# An antibody Fv against a Chromobacterium ABM domain

A tryptophan on one of the target's helices was the most distinctive residue of this site, which also took in neighbouring helices, loops and a strand. The target was an ABM domain-containing protein from Chromobacterium, possibly one domain of a longer chain.

Target sequence: MIVEIVRLRVKPGLSQAFETAWAEASARYLRRQPGYQAHKLGRQLETERDYLLAVQWDSLDAHRAFMDHADFQPFAQSFWHFFDGEPDLIHFQPNPAL

Starting Fv: VH: QVQLVQSGAEVKKPGSSVKVSCKASGGNFRNAIISWVRQAPGQGLEWMGSIFVILDKINYAQKFQGRVTITADESTSTAYMELSSLRSEDTAVYYCARQFFFVFLHWGQGTLVTVSS VL: DIQMTQSPSSVSASVGDRVTITCRASQGINKELNWYQQKPGKAPKLLIYAADILQSGVPSRFSGSGSGTDFTLTISSLQPEDFATYYCQQYSGGFTFGQGTKVEIK

Predicted structure:
């Protein structure tokens, strides 16, 4: 199990529209992917336009496979135009002992 | 400020290979999607392939499948494109570009590759 | 492959003119189309994405429209720095570019 972490920023005034588009796209495409486990999207408290997305995958290969899946393009199309700049992305493996 | 600086012009014989480098600065290279786009003289633009560095995920345009190899070296923040079995019609300017979803936002200066006998 | 056909191939215009460039897709691509500007010896520059969204830092005299198969780039009042070649690019299936439209001084 791995966790994909994405930090992203949306264009001024578009946070609510983004959240609506994300809720719909994630339900329609992301949640049905092989190897998907869970996700959370949260708005940063210190700013108005920044978000943290966490996605749990069975493996890094599951995330790679989603990007090849026919659903990836319509998924990304639902919300990518809300972005103000490039997101930051990392993957890490949780350590249960910590 | 994202900047992409490519290796210099090359002259090659038919049947040989060329490897073009693309050194990135001013951004997070690990998060980069680096695409390669070429432009033959007097012609339009042609996408060749891309690498998403953090995933080591490579996609090739079908036309170039089997002749093109795209790689990245995180330690030097450099992407590479190697085109083999060169023909005269491969004479072009080769660009690297940093891709954001479906757009090419930041481009290298281009590398002229001339294939002649 | 989705073919993109631009017209005209070139346009001769004066500073202050309204210039319209069209791009036609061989099949429906929704709004999955971008516009680029390229000056001689330079890499392309993104102007418009998703058919009608202006890229940050691009002057408001540039606009895009269209959906499906027919798309238009408009320059409302041509400036000296706008003499360049313009390319459309679809992303509905792979990435393909139009053949370009050169905007020249009359």

All structures were computed, and every statement about binding comes from a prediction of the interface, not a measurement. Antibody residues are labelled heavy-chain or light-chain and numbered sequentially along each chain, without an antibody numbering scheme. Each step made one replacement in the reference, meaning the best design up to that point, and was compared with it.

## Leucine in place of heavy-chain Phe102

This CDR-H3 replacement was predicted to bind much more weakly than the starting design. The phenylalanine had rested against the target's Gln73, Ala76 and Trp80, whereas the leucine variant could not be placed reliably. Leucine is hydrophobic too, so the loss may reflect a need for a broad, flat ring against this helix.

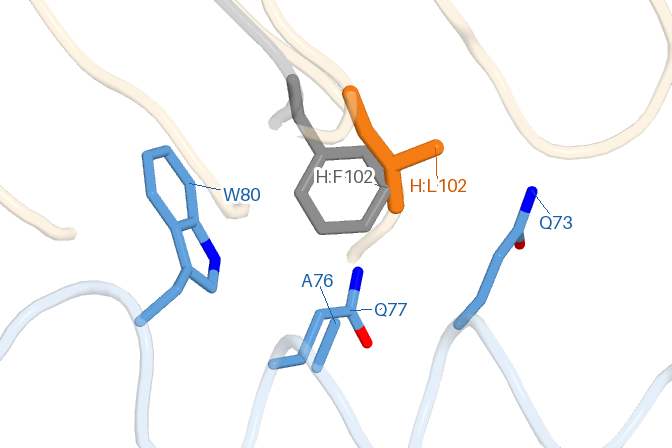
Leucine (orange) in place of heavy-chain Phe102 (gray), with the target's Gln73, Ala76, Gln77 and Trp80 (blue). Throughout, dashed lines are the polar contacts of just the one model drawn; the text counts only contacts that most of the models share.

## Serine in place of heavy-chain Ile54

Computed binding fell sharply with serine at this CDR-H2 position. Isoleucine had made a nonpolar contact with Leu89 on the target's strand, and no dependable complex emerged without it. A small, polar serine probably left that leucine poorly covered.

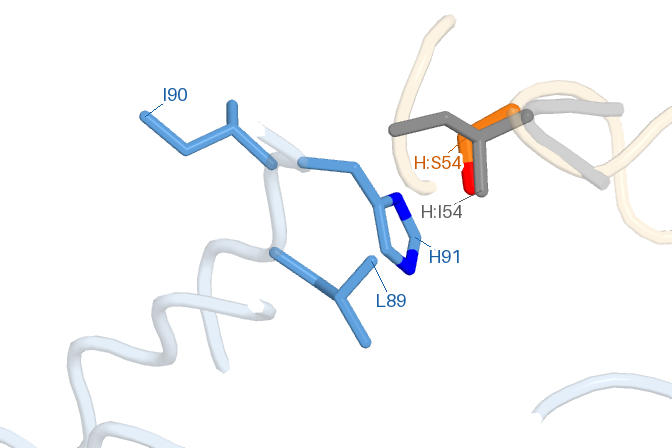
Serine in place of heavy-chain Ile54, with the target's Leu89, Ile90 and His91.

## Glutamate in place of heavy-chain Leu55

The modelled interaction got weaker with glutamate here in CDR-H2. Leucine had nestled among the target's Leu60, His63, Arg64 and His91, with its backbone hydrogen-bonded to Arg64. Glutamate kept that bond, added a salt bridge to Arg64, hydrogen-bonded to both histidines and touched Met67. These gains apparently did not repay the lost hydrophobic packing and the cost of stripping water from a charge.

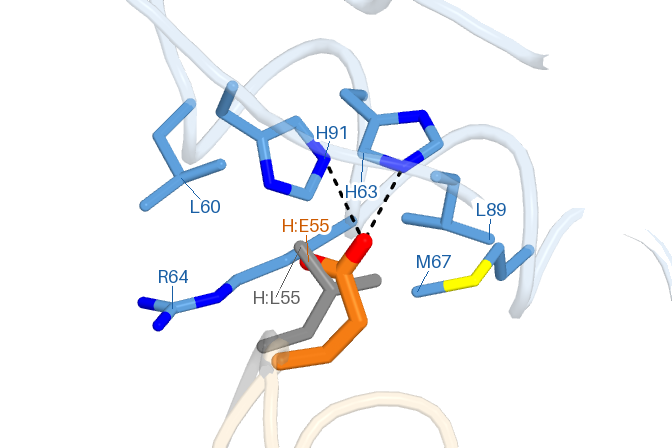
Glutamate in place of heavy-chain Leu55, with the target's Leu60, His63, Arg64, Met67, Leu89 and His91.

## Aspartate in place of light-chain Ile29

This CDR-L1 replacement was predicted to bind much more tightly, and it became the reference. Neither residue made a lasting contact with the target, and elsewhere heavy-chain Asn31 lost its hydrogen bond to the target's Asp88. The contacts did not explain the gain, though an indirect effect on loop shape was possible.

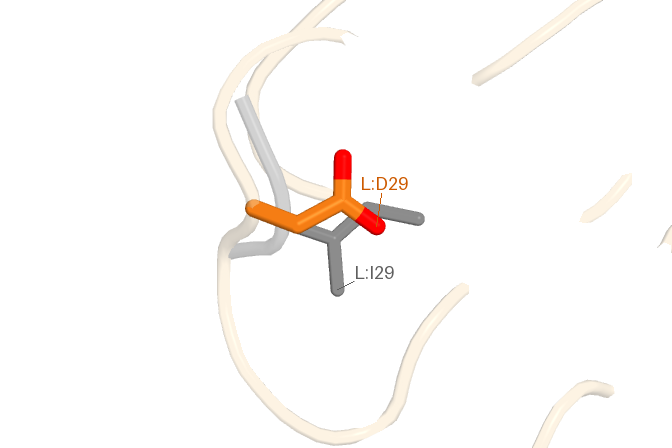
Aspartate in place of light-chain Ile29, with no target residue near enough to be drawn.

## Glutamate in place of heavy-chain Leu105

Computed binding stayed about level after this CDR-H3 replacement, so the reference stood. Leucine had no consistent contact with the target, while glutamate brought a negative charge near the target's Glu86. Any repulsion seemed mild, perhaps because the position lay at the rim of the interface.

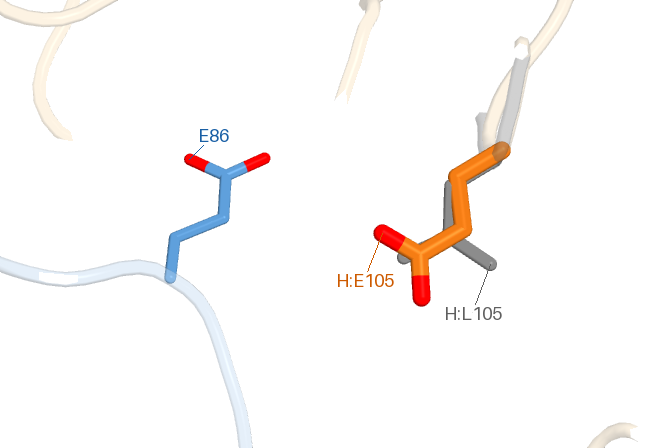
Glutamate in place of heavy-chain Leu105, with the target's Glu86.

## Alanine in place of light-chain Ser92

Alanine in CDR-L3 was predicted to bind about as well as serine and was not carried forward. Both only grazed the target's Gln73, suggesting that the serine hydroxyl contributed little.

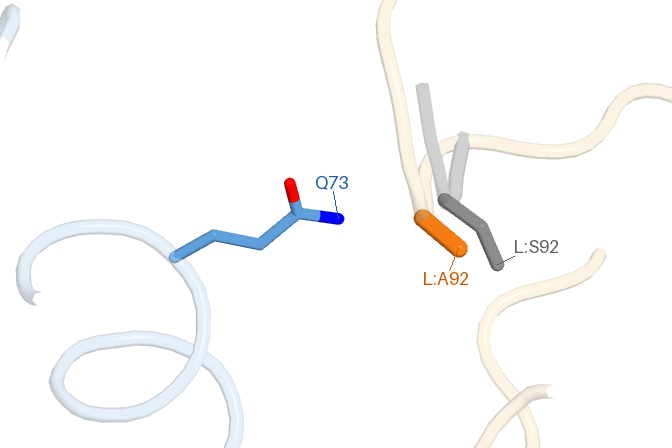
Alanine in place of light-chain Ser92, with the target's Gln73.

## Glutamate in place of heavy-chain Asn59

This CDR-H2 replacement was predicted to diminish binding greatly. Asparagine had just brushed the target's Asp68, and the variant's position on the target was uncertain. Repulsion from Asp68 or the longer side chain could have been responsible, but so faint an original contact settled little.

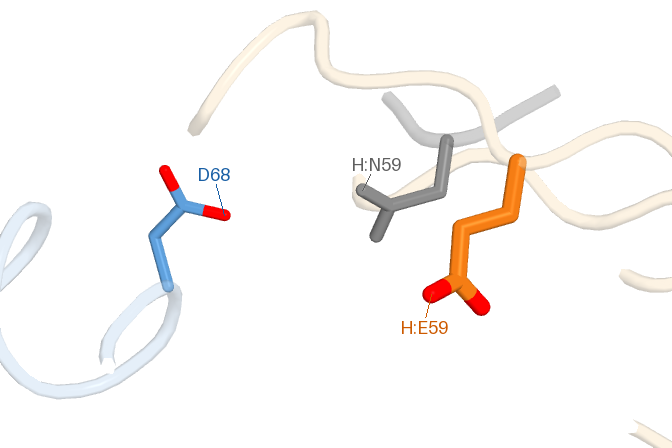
Glutamate in place of heavy-chain Asn59, with the target's Asp68.

## Serine in place of heavy-chain Leu55

With serine, the modelled interaction got far weaker. In the reference, leucine lay against the target's Leu60, His63 and His91 and kept its backbone bond to Arg64. The variant gave no trustworthy arrangement, plausibly because serine was too short and polar to fill that space.

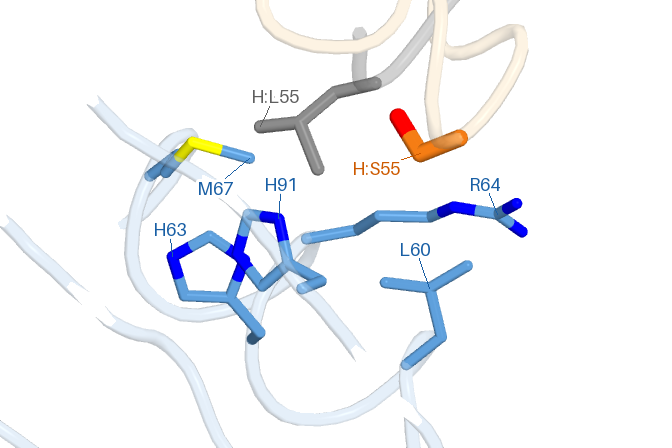
Serine in place of heavy-chain Leu55, with the target's Leu60, His63, Arg64, Met67 and His91.

## Tyrosine in place of heavy-chain Phe100

Tyrosine at this CDR-H3 position was predicted to bind far worse. Phenylalanine had fitted between the target's Trp80 and the loop residues Phe83, Gly85, Glu86 and Pro87. The variant could not be docked with any certainty. As tyrosine adds only a hydroxyl, the pocket may have lacked room or a hydrogen-bond partner at the ring's tip.

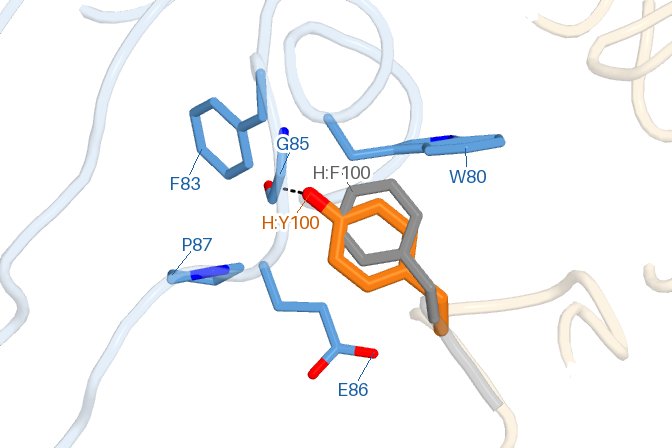
Tyrosine in place of heavy-chain Phe100, with the target's Trp80, Phe83, Gly85, Glu86 and Pro87.

## Aspartate in place of heavy-chain Leu55

Computed binding went down steeply with aspartate. No reliable complex took the place of the one in which leucine met the target's Leu60, His63 and His91. Aspartate carries glutamate's charge on a shorter arm, so it may have paid the same penalty without reaching the compensating partners.

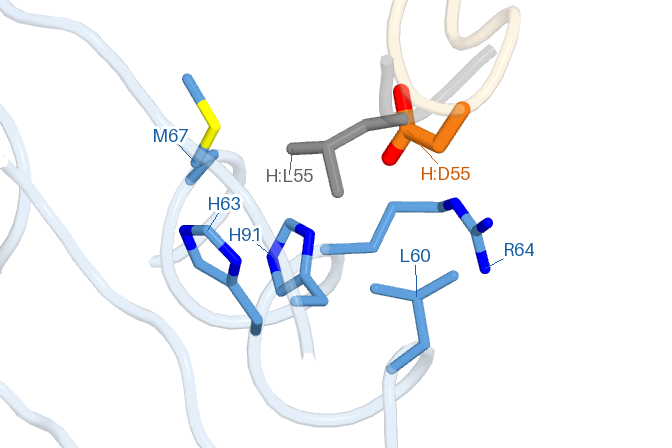
Aspartate in place of heavy-chain Leu55, laid onto the earlier design's pose, with the target's Leu60, His63, Arg64, Met67 and His91.

## Aspartate in place of light-chain Tyr49

This framework replacement was predicted to bind much more weakly. Tyrosine had hydrogen-bonded to the target's Lys11 and leaned on Trp80 and His81. Aspartate still touched Trp80 and hydrogen-bonded to His81, but the Lys11 bond disappeared, as did the contact of heavy-chain Phe52 with the target's Leu89. The ring's reach and surface probably both mattered.

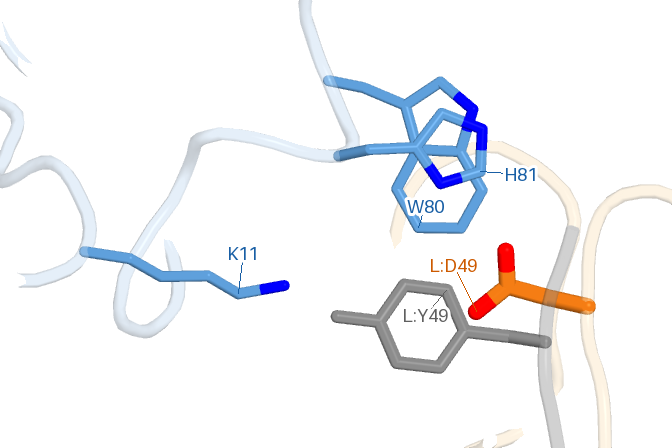
Aspartate in place of light-chain Tyr49, with the target's Lys11, Trp80 and His81.

## Glycine in place of heavy-chain Phe102

Glycine was predicted to diminish binding severely. It removed the ring that had covered the target's Gln73, Ala76 and Trp80, and the binding geometry became uncertain. Added flexibility in CDR-H3 may have compounded the loss of packing.

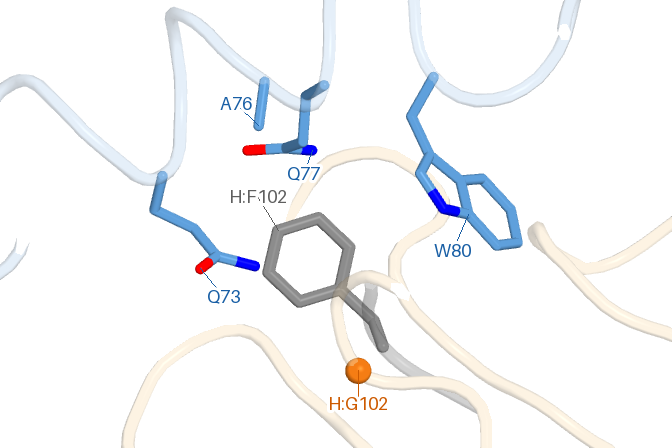
Glycine in place of heavy-chain Phe102, with the target's Gln73, Ala76, Gln77 and Trp80.

## Glutamine in place of heavy-chain Phe100

The glutamine variant was predicted to bind worse. It hydrogen-bonded to the backbone of the target's Gly85 and touched Glu86, but gave up phenylalanine's contacts with Trp80, Phe83 and Pro87. Neighbouring heavy-chain Phe101 shifted from the target's Ala76 to Pro87. A flexible side chain seemingly adapted better than rigid tyrosine, yet could not replace the aromatic packing.

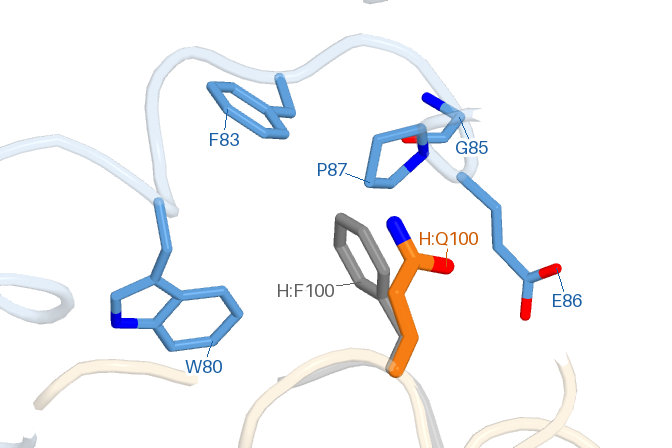
Glutamine in place of heavy-chain Phe100, with the target's Trp80, Phe83, Gly85, Glu86 and Pro87.

## Tyrosine in place of heavy-chain Phe102

The modelled interaction was essentially unchanged with tyrosine, and the reference kept phenylalanine. Both rings met the target's Gln73, Ala76 and Trp80. Unlike heavy-chain position 100, this one appeared to have room for a hydroxyl.

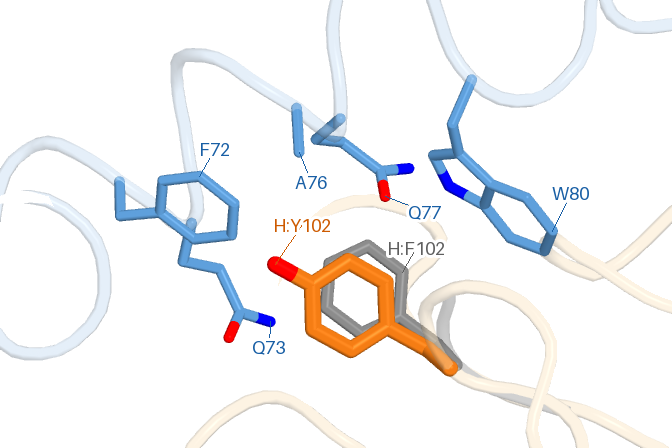
Tyrosine in place of heavy-chain Phe102, with the target's Phe72, Gln73, Ala76, Gln77 and Trp80.

## Phenylalanine in place of heavy-chain Asn59

Computed binding dropped a long way with phenylalanine. Asparagine's faint contact with the target's Asp68 gave way to a complex that could not be modelled dependably. Since a neutral ring fared as poorly as glutamate, charge alone could not explain this position. Size, or a role for asparagine in supporting CDR-H2, might.

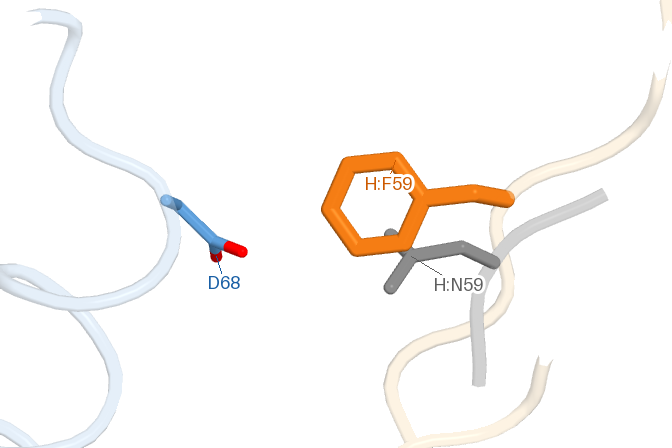
Phenylalanine in place of heavy-chain Asn59, with the target's Asp68.

## Valine in place of heavy-chain Leu55

Valine was predicted to bind far more weakly. It kept the backbone bond to the target's Arg64 but lay against Arg64 and Met67 instead of Leu60, His63 and His91. Heavy-chain Asn31 regained its bond to the target's Asp88, while heavy-chain Phe52 lost touch with Leu89. Reach seemed to matter as well as hydrophobicity, since the longer glutamate had suffered less than valine, serine or aspartate.

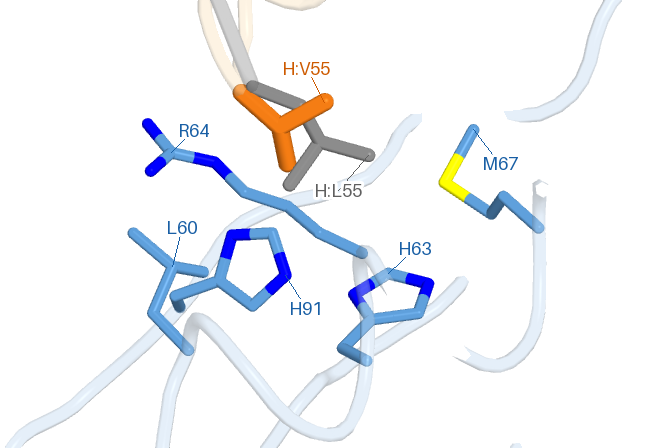
Valine in place of heavy-chain Leu55, with the target's Leu60, His63, Arg64, Met67 and His91.

## Histidine in place of heavy-chain Phe102

The modelled interaction got weaker with histidine. Its ring stayed on the target's Trp80 but lost Gln73 and Ala76, while heavy-chain Asp56 gained a backbone hydrogen bond to the target's Arg64. A smaller, more polar ring apparently did part of phenylalanine's job, and more of it than leucine or glycine.

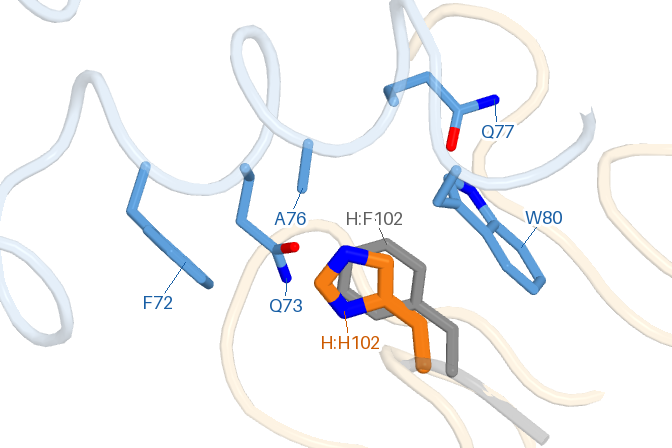
Histidine in place of heavy-chain Phe102, with the target's Phe72, Gln73, Ala76, Gln77 and Trp80.

## Tyrosine in place of light-chain Glu32

This CDR-L1 replacement was predicted to boost binding and became the reference. In the previous reference, glutamate had simply rested on the target's Gln77. Tyrosine lay against both Gln73 and Gln77, hydrogen-bonding to the backbone of the former and to the latter. Light-chain Tyr91 also moved its packing from Gln77 to Gln73. A ring with a hydroxyl likely suited these uncharged polar residues by offering both surface and hydrogen bonds.

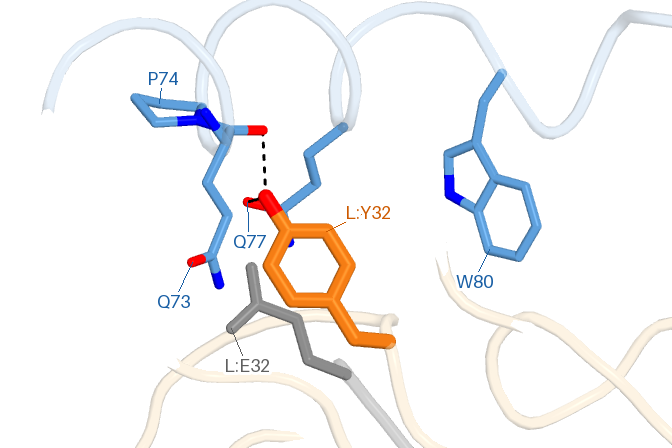
Tyrosine in place of light-chain Glu32, with the target's Gln73, Pro74, Gln77 and Trp80.

## The final design

The best design carried aspartate in place of light-chain Ile29 and tyrosine in place of light-chain Glu32. It was predicted to bind much more tightly than the start, with a confidently modelled interface.

Final Fv: VH: QVQLVQSGAEVKKPGSSVKVSCKASGGNFRNAIISWVRQAPGQGLEWMGSIFVILDKINYAQKFQGRVTITADESTSTAYMELSSLRSEDTAVYYCARQFFFVFLHWGQGTLVTVSS VL: DIQMTQSPSSVSASVGDRVTITCRASQGDNKYLNWYQQKPGKAPKLLIYAADILQSGVPSRFSGSGSGTDFTLTISSLQPEDFATYYCQQYSGGFTFGQGTKVEIK

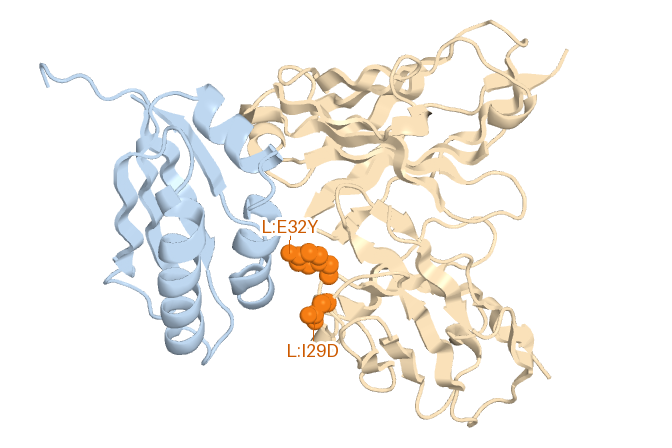
The whole final complex, with the target in pale blue, the binder in pale orange and the changed side chains as orange spheres.

## What the target wants from a binder

The predictions favored an aromatic cluster around the target's Trp80. This meant phenylalanine at heavy-chain 100, phenylalanine or tyrosine at heavy-chain 102, and tyrosine at light-chain 49. Heavy-chain Phe101 and Val103 also met Trp80 but were never varied.

A second patch favored hydrophobic side chains with enough reach: heavy-chain Ile54 on the target's Leu89, and heavy-chain Leu55 among Leu60, His63 and His91. The target's Gln73 and Gln77 favored tyrosine at light-chain 32. Aspartate was preferred at light-chain 29, for reasons the contacts did not reveal. Salt bridges from heavy-chain Lys57 and Arg98 to the target's Asp68 and Glu86 were present at the start and the end but went untested.

The predictions argued against shrinking the hydrophobic anchors, trading their packing for polar bonds, adding a hydroxyl to heavy-chain Phe100, or putting glutamate or phenylalanine in place of heavy-chain Asn59.